Changing a minibinder against a Bacillus Rpn family protein

The binder covers a mostly helical surface of its target, an Rpn family recombination-promoting nuclease/putative transposase from the Bacillus cereus group. That surface runs from a cluster of glutamates, across several alanines and a serine, to a hydrophobic patch bordered by a loop glutamate. The binder has 63 residues and two helices. All structures and effects on binding described here are computed, and none is measured in a laboratory.

Target sequence: WEDILARWLLLFPAYEDEKLTTILEGIAMEKDPVLKKAIEDWERLSSDKDFLRLYEAREKAIKDRISEIETAEEKAAEKAAKEASIATKIEMIHNLIKVGVPIEKIAEATELSVEEVNEILKNKE

Starting binder sequence: SKEEKKMLLKLILRMRFQGNKEFLKMSNKAAEEGDAEKAFEIVKEFSEFDKKFKEKYKEVKNQ

The two are predicted to dock like this:
């Protein structure tokens, strides 16, 4: 498990210094099937001269719509990530209780106050 | 760097979700084995992981 943590810590600096944009674009296209489908349909349709004129006339409206969808997705993903991290910490606190770790040590490891740990333990998952 | 910002934010969140799963698996295993020392160390490592990714998310979002 130390190897897993070391890989996570090393990944961030390397990503910032290397071809991060290229890797992220690949992940986004793989993880967003609506975007992938739209790109494929565009290639097929772009050979149609009349379609190109119509597409150019509406390009701004399409870009604005995509931006609105992406903003809503970012907010939902951020909220979900915060909730998942809290739930994970709660599960780990219960695991520490199961193996007999004192409350003071639990607070130290989770960087919470003893009062905060006790509040979490009142709420059964 | 606007498109780079959006992609980096998505990557950070994906890594948080995956890290949560891996740390919880390790914590559950340590608890099943009754290994209090390992369980304690896993939670300490998770706390650092969570803090680093949360702060990185804020940093990128505010650029």
């Amino acid at each position: 498990w130390e190897d897993i943590l070391a890989r996570w810590l090393l990944l961030f600096p390397a990503y910032e210094d290397e071809k991060l944009t290229t890797i992220l674009e690949g992940i986004a296209m793989e993880k967003d099937p609506v975007l992938k489908k739209a790109i494929e349909d565009w290639e097929r349709l772009s050979s149609d001269k009349d379609f190109l004129r119509l597409y150019e006339a509406r390009e701004k409206a399409i870009k604005d719509r995509i931006s609105e969808i992406e903003t809503a997705e970012e907010k939902a993903a951020e909220k979900a990530a915060k909730e998942a991290s809290i739930a994970t910490k709660i599960e780990m606190i219960h695991n520490l209780i199961k193996v007999g770790v004192p409350i003071e040590k639990i607070a130290e490891a989770t960087e919470l106050s003893v009062e905060e740990v006790n509040e979490i333990l009142k709420n059964k998952e | 760097s606007k498109e780079e910002k959006k992609m980096l934010l998505k990557l950070i969140l994906r890594m948080r979700f995956q890290g949560n799963k891996e740390f919880l698996k390790m914590s559950n295993k340590a608890a099943e084995e009754g290994d209090a020392e390992k369980a304690f160390e896993i939670v300490k490592e998770f706390s650092e992981f969570d803090k680093k990714f949360k702060e990185k998310y804020k940093e990128v979002k505010n650029q």

At the start, binder helix 1 follows the target from E70 to N95. Helix 2 covers target M92, L96 and A109 and runs back toward target E78. Each design is compared with its parent, the best design up to that point.

Is binding impaired by R16K with S47T?

Prediction: No, it is preserved, and the parent stays. On helix 1, lysine keeps arginine's hydrogen bond to target S85. On helix 2, threonine keeps serine's hydrogen bond to the target's A109 backbone and adds contact with E111. The binder shifts, its Y57 gaining a hydrogen bond to target E78 while its D50 loses one to target S85.

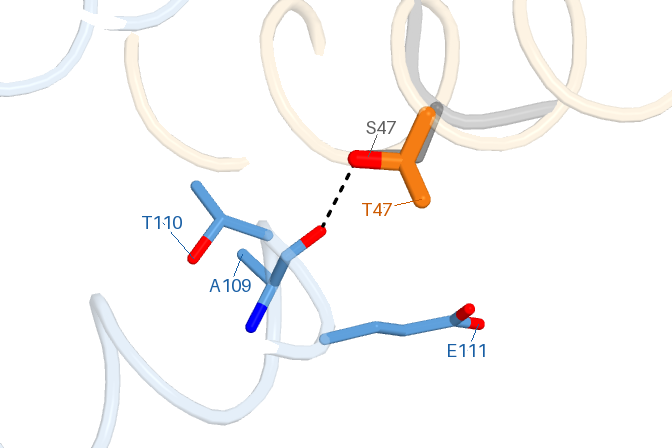
S47T near target A109, T110 and E111, with the old side chain in gray overlaid on the new pose, the new one in orange and target residues in blue. In every panel, a dashed line is a polar contact in that particular model; the description keeps to bonds found in a majority of the models.

L13E: keep or toss, binding-wise?

Prediction: Toss; binding worsens. L13, on helix 1, rests against target A77 and E78. Glutamate loses the alanine contact and puts a negative charge beside E78, so repulsion is a likely cause. The binder moves, and its F17 leaves target A80, A81 and A84.

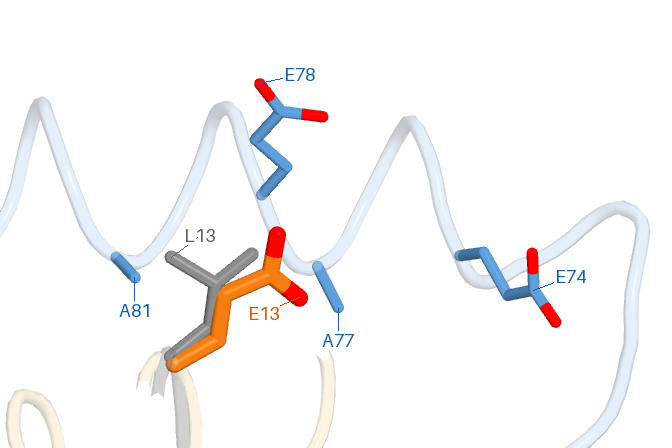
L13E near target E74, A77, E78 and A81, with the parent overlaid on the new pose.

Would L11I, K56A and Y57L together be a gain or a loss for binding?

Prediction: A loss. Binder positions 11 and 56 have no stable target contact in the parent. Now I11 meets target W1 and W8, A56 meets target W8, and L57 lies against target E78 as tyrosine does. More of helix 1 also reaches these tryptophans, so added contact need not mean improvement. The contacts do not reveal which change is responsible.

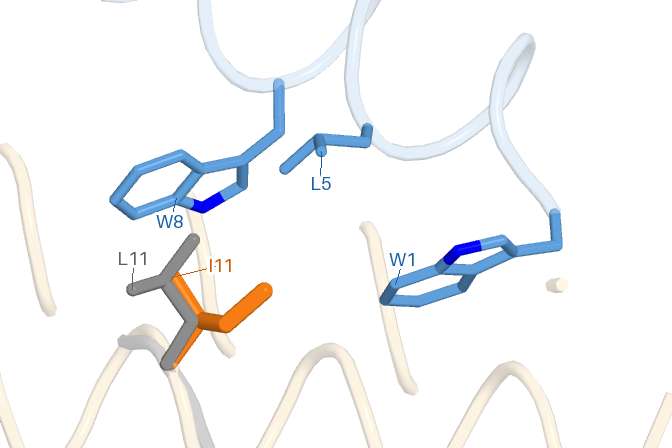
L11I near target W1, L5 and W8, with the parent overlaid on the new pose.

Does F46W hurt binding?

Prediction: No, binding is essentially unchanged, and the parent stays. F46, on helix 2, sits against target T88, K89 and M92. The larger tryptophan keeps these contacts and extends to target S85, which suggests there is room for a bigger ring.

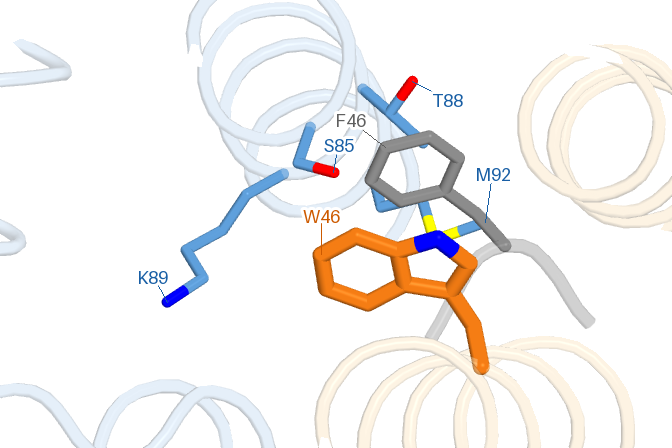
F46W beside target S85, T88, K89 and M92.

Imagine a binder that differs from the parent only by M7G, A31L and F53Y. How would its affinity compare?

Prediction: Much lower. In the parent, M7 has no stable target contact, A31 touches target N95 and F53 touches target W8. The new design cannot be placed reliably, so its contacts are unknown. Glycine might loosen helix 1, or leucine might crowd target N95, but neither is tried alone.

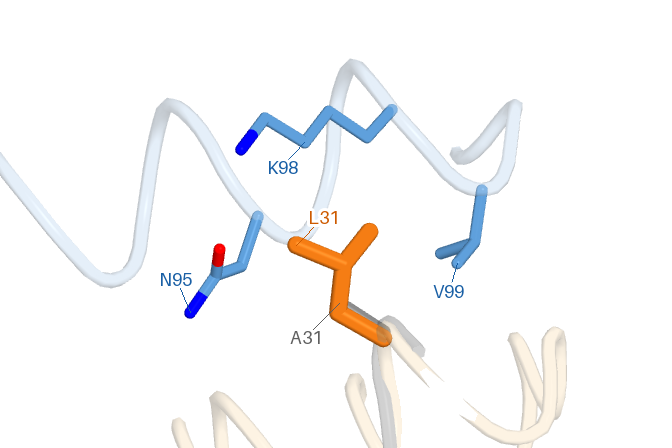
A31L overlaid on the parent's pose, near target N95, K98 and V99.

Does pairing F46W with S47T undermine what the parent already does well?

Prediction: No, it builds on it, and this design becomes the parent. W46 again adds target S85 to its neighbors. T47 holds the hydrogen bond to the target's A109 backbone and also leans on T110 and E111, plausibly through its extra methyl group. Since F46W alone is neutral, threonine appears to help in this setting, although it brings no net gain alongside R16K.

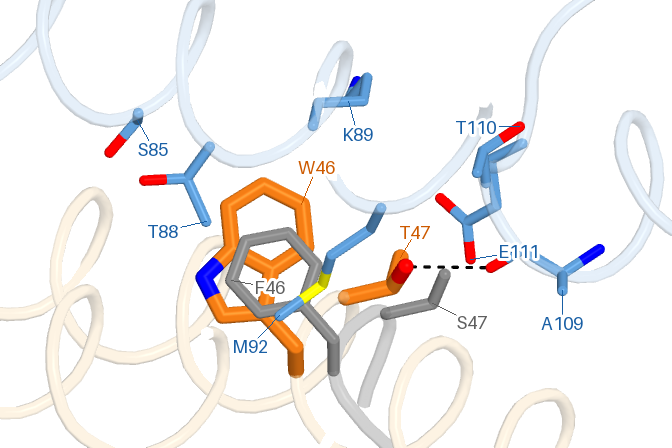
F46W and S47T with target S85, T88, K89, M92, A109, T110 and E111.

Is binding impaired by L8V?

Prediction: No, it is preserved, and the parent keeps leucine. Neither residue at this helix 1 position has a lasting target contact. The binder shifts and its F23 and F49 leave target W8, suggesting that those contacts are dispensable.

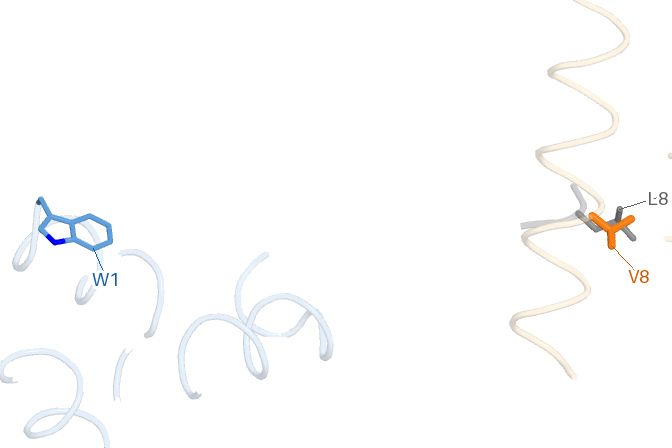
L8V with target W1.

K44G: keep or toss, binding-wise?

Prediction: Toss; binding worsens. K44 lies against target A109, which glycine hardly reaches, and the binder shifts. Removing the side chain probably costs packing, and glycine's flexibility may also weaken helix 2.

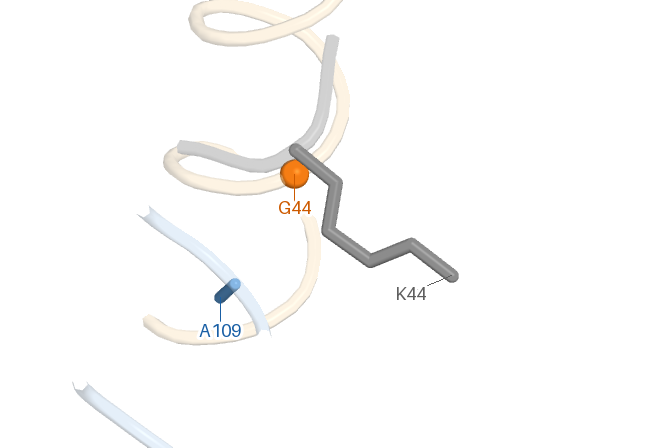
K44G beside target A109.

Would K6R, F40L and V43A together be a gain or a loss for binding?

Prediction: A gain, and all three pass into the new parent. On helix 1, K6 forms a salt bridge with target E70, whereas arginine's broad charged group pairs with both E70 and E74. On helix 2, L40 keeps phenylalanine's contact with target K105 and trades target A109 for L96. A43 only grazes target M92, L96 and A109, which valine contacts. The smaller residues may let the helix settle differently, but no single change can take the credit.

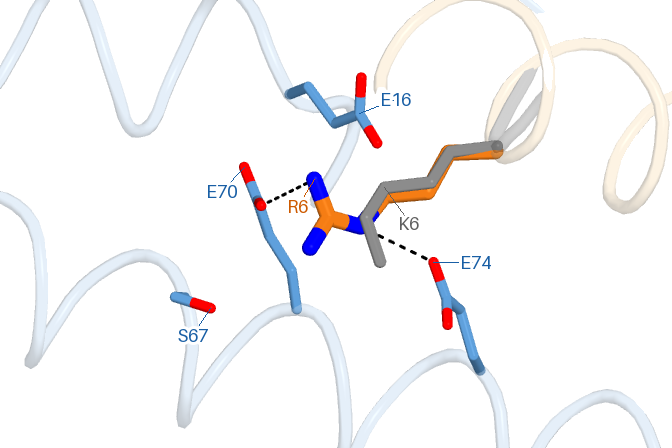
K6R near target E16, S67, E70 and E74, with the parent overlaid on the new pose.

Do D35Y, I42A and T47R hurt binding?

Prediction: Yes, they hurt it. Binder position 35, in the loop, only brushes target V99 before and after, as position 42 does target M92. R47 gains a salt bridge to target E111 but gives up the hydrogen bond to the A109 backbone, possibly a poor trade. The binder also shifts: its F17 gains target A80 and A81, while its R6, N20 and F23 lose interactions with target E74, S85 and M92, respectively. The three changes cannot be judged separately.

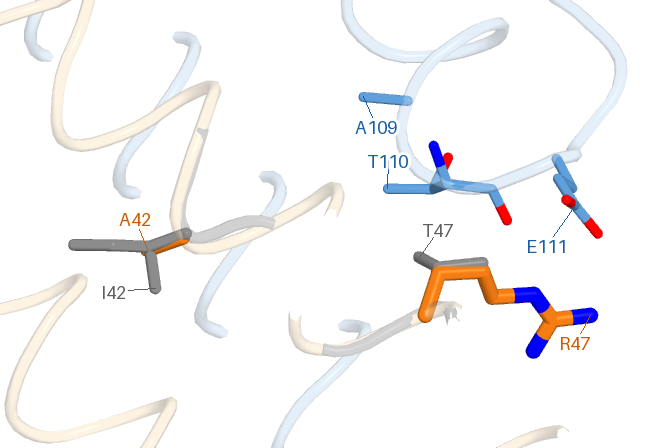
T47R and I42A with target A109, T110 and E111, with the parent overlaid on the new pose.

Imagine the parent with N20R, S27Y and T47R. How would its affinity compare?

Prediction: Much lower. In the parent, N20 and S27 hydrogen-bond to target S85 and N95, respectively, and T47 to the target's A109 backbone. No dependable arrangement emerges for the new complex. Bulky replacements may not fit where these compact polar residues sit, though each one's share is unknown.

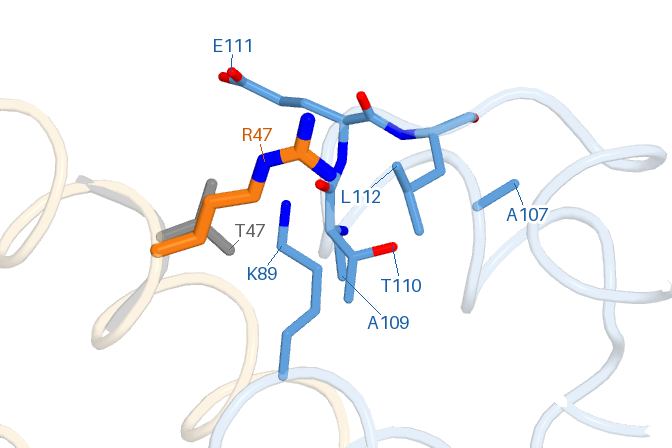
T47R overlaid on the parent's pose, near target K89, A107, A109, T110, E111 and L112.

Do K10I, F17L and D50M undermine what the parent already does well?

Prediction: Yes, they undermine it. I10 brings a nonpolar group against target E73 and E74, where lysine has no stable contact. F17 has no lasting contact in this parent, and L17 only skims target A80 and A84. M50 loses aspartate's hydrogen bond to target S85, and binder W46 also leaves that serine. A poorer match to these polar sites could explain the result, but no change is isolated.

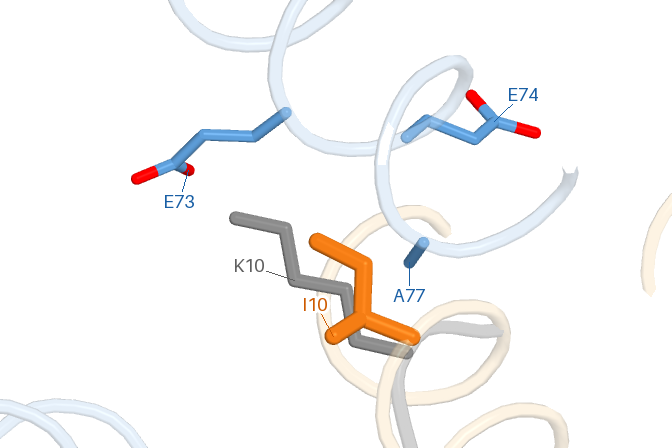
K10I near target E73, E74 and A77, with the parent overlaid on the new pose.

Is binding impaired by R14K, R16K and Q18A?

Prediction: No, it is preserved, and the parent stays. On helix 1, positions 14 and 18 remain without stable target contacts, and K16 keeps the hydrogen bond to target S85. Elsewhere, gains and losses may balance: binder F17 reaches target A80 and A81 and binder Y57 bonds to target E78, while binder N20 loses its bond to target S85 and binder R6 its packing against target E74.

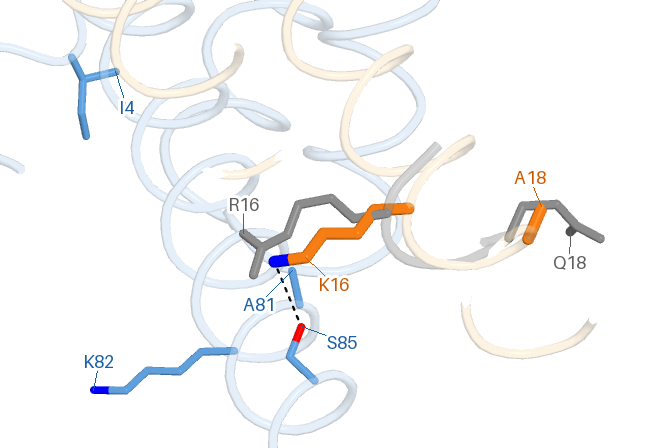
R16K and Q18A with target I4, A81, K82 and S85.

L11E: keep or toss, binding-wise?

Prediction: Keep; binding improves, and this is the new parent. Neither residue at this helix 1 position holds a target contact. The binder shifts, bringing its F17 onto target A80 and A81, while its R6 leaves target E74 and its N20 loses the bond to target S85. Similar rearrangements bring no gain in the previous design, so the contacts do not explain the improvement.

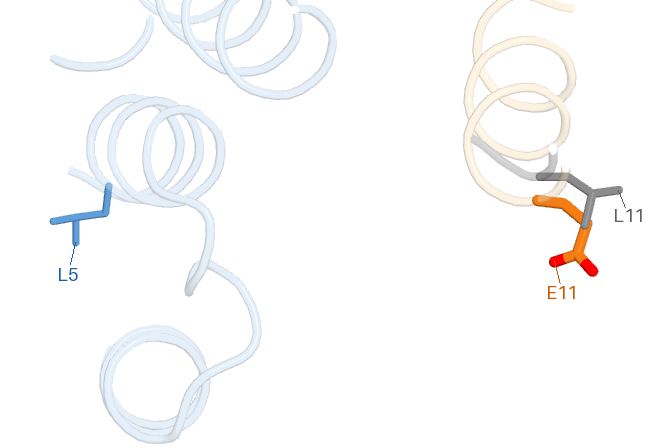
L11E with target L5.

Would N20L, A39I and K44I together be a gain or a loss for binding?

Prediction: A large loss. L20 keeps asparagine's contact with target T88 and adds A84. I39 presses against target N95, L96 and V99, a patch that alanine scarcely reaches, and I44 meets target A109 as lysine does. Binder F23 and L40 lose target M92 and K105, respectively, and binder E3 nears the like charge of target E70. Added bulk may disturb the fit, but no one change can be blamed.

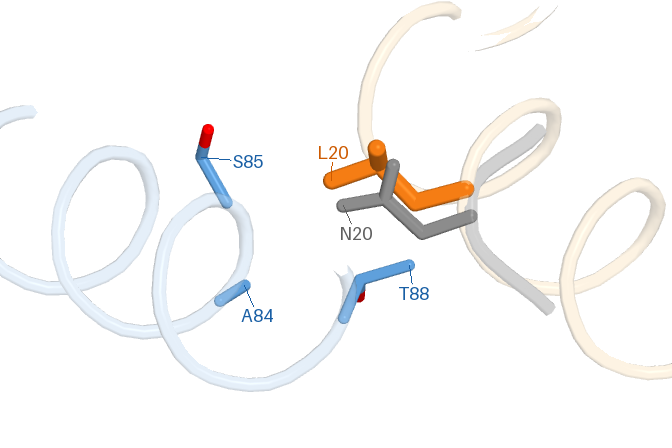
N20L beside target A84, S85 and T88.

Does L8R hurt binding?

Prediction: No, binding is essentially unchanged, and the parent stays. Like leucine and valine, arginine finds no stable target partner here, which suggests a tolerant position. Binder N20 regains its hydrogen bond to target S85 without evident benefit.

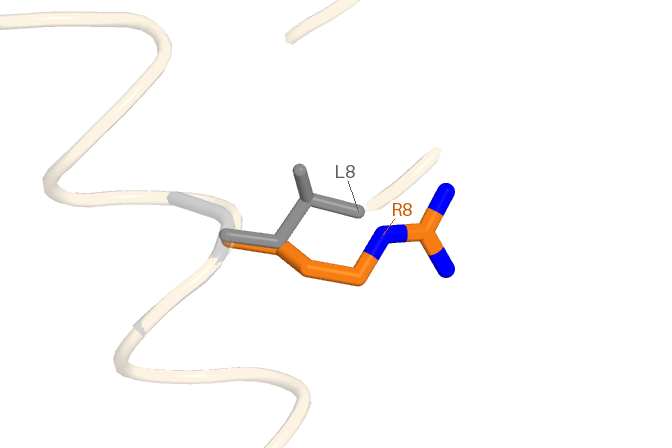
L8R, with no target residue near enough to be drawn.

Imagine a binder that differs from the parent only by F17M. How would its affinity compare?

Prediction: Roughly unchanged, so the parent stays. F17 covers target A80, A81 and A84. Methionine retains the latter two, and binder N20 again bonds to target S85. A flexible hydrophobic chain seems to suit these alanines about as well as a ring.

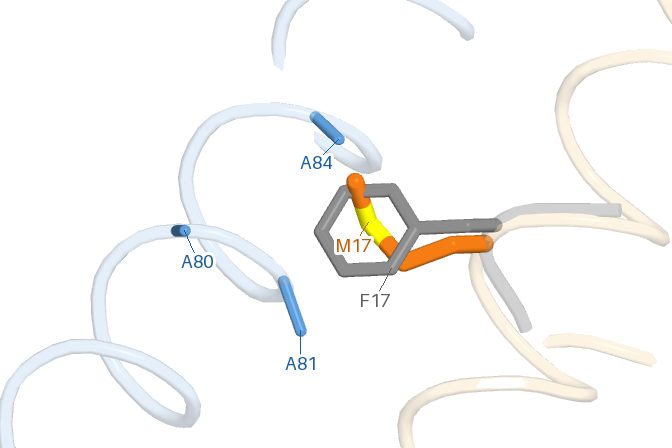
F17M beside target A80, A81 and A84.

The best design overall carries K6R, L11E, F40L, V43A, F46W and S47T. It is predicted to bind far better than the start, with a confidently modelled interface.

Final binder sequence: SKEEKRMLLKEILRMRFQGNKEFLKMSNKAAEEGDAEKALEIAKEWTEFDKKFKEKYKEVKNQ

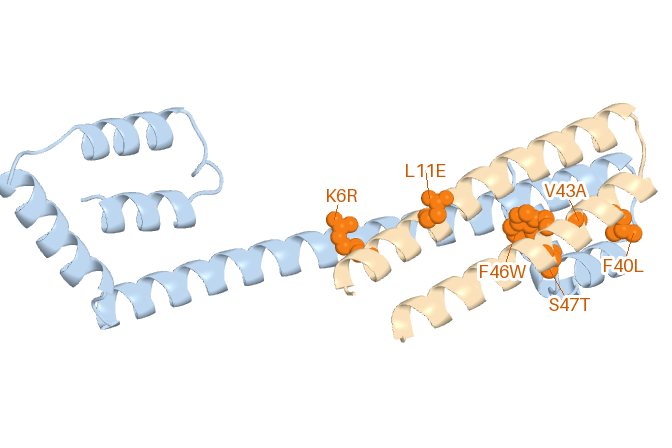
The final complex, with the target in pale blue, the binder in pale orange and side chains that differ from the start as orange spheres.

On helix 1, the predictions favor a positive residue at position 6 facing target E70, leucine at 13, and phenylalanine or methionine at 17 over the target's alanines. Arginine or lysine at 16 bonds to target S85, and the best design retains compact polar residues at 20, 27 and 28, near target T88 and N95. Glutamate is favored at 11, for unclear reasons.

On helix 2, they favor tryptophan at 46, against target T88, K89 and M92, paired with threonine at 47, bonded to the target's A109 backbone. Smaller hydrophobic residues at 40 and 43 do well alongside binder R6. Binder D50 keeps its bond to target S85, and binder K51 and K61 pair with target E111 and E78.

The predictions disfavor glutamate at binder position 13 and glycine at 44. Less certainly, because these changes come only in groups, they also argue against arginine at 47, methionine at 50, and larger or more hydrophobic side chains at 20, 27, 31 and 39.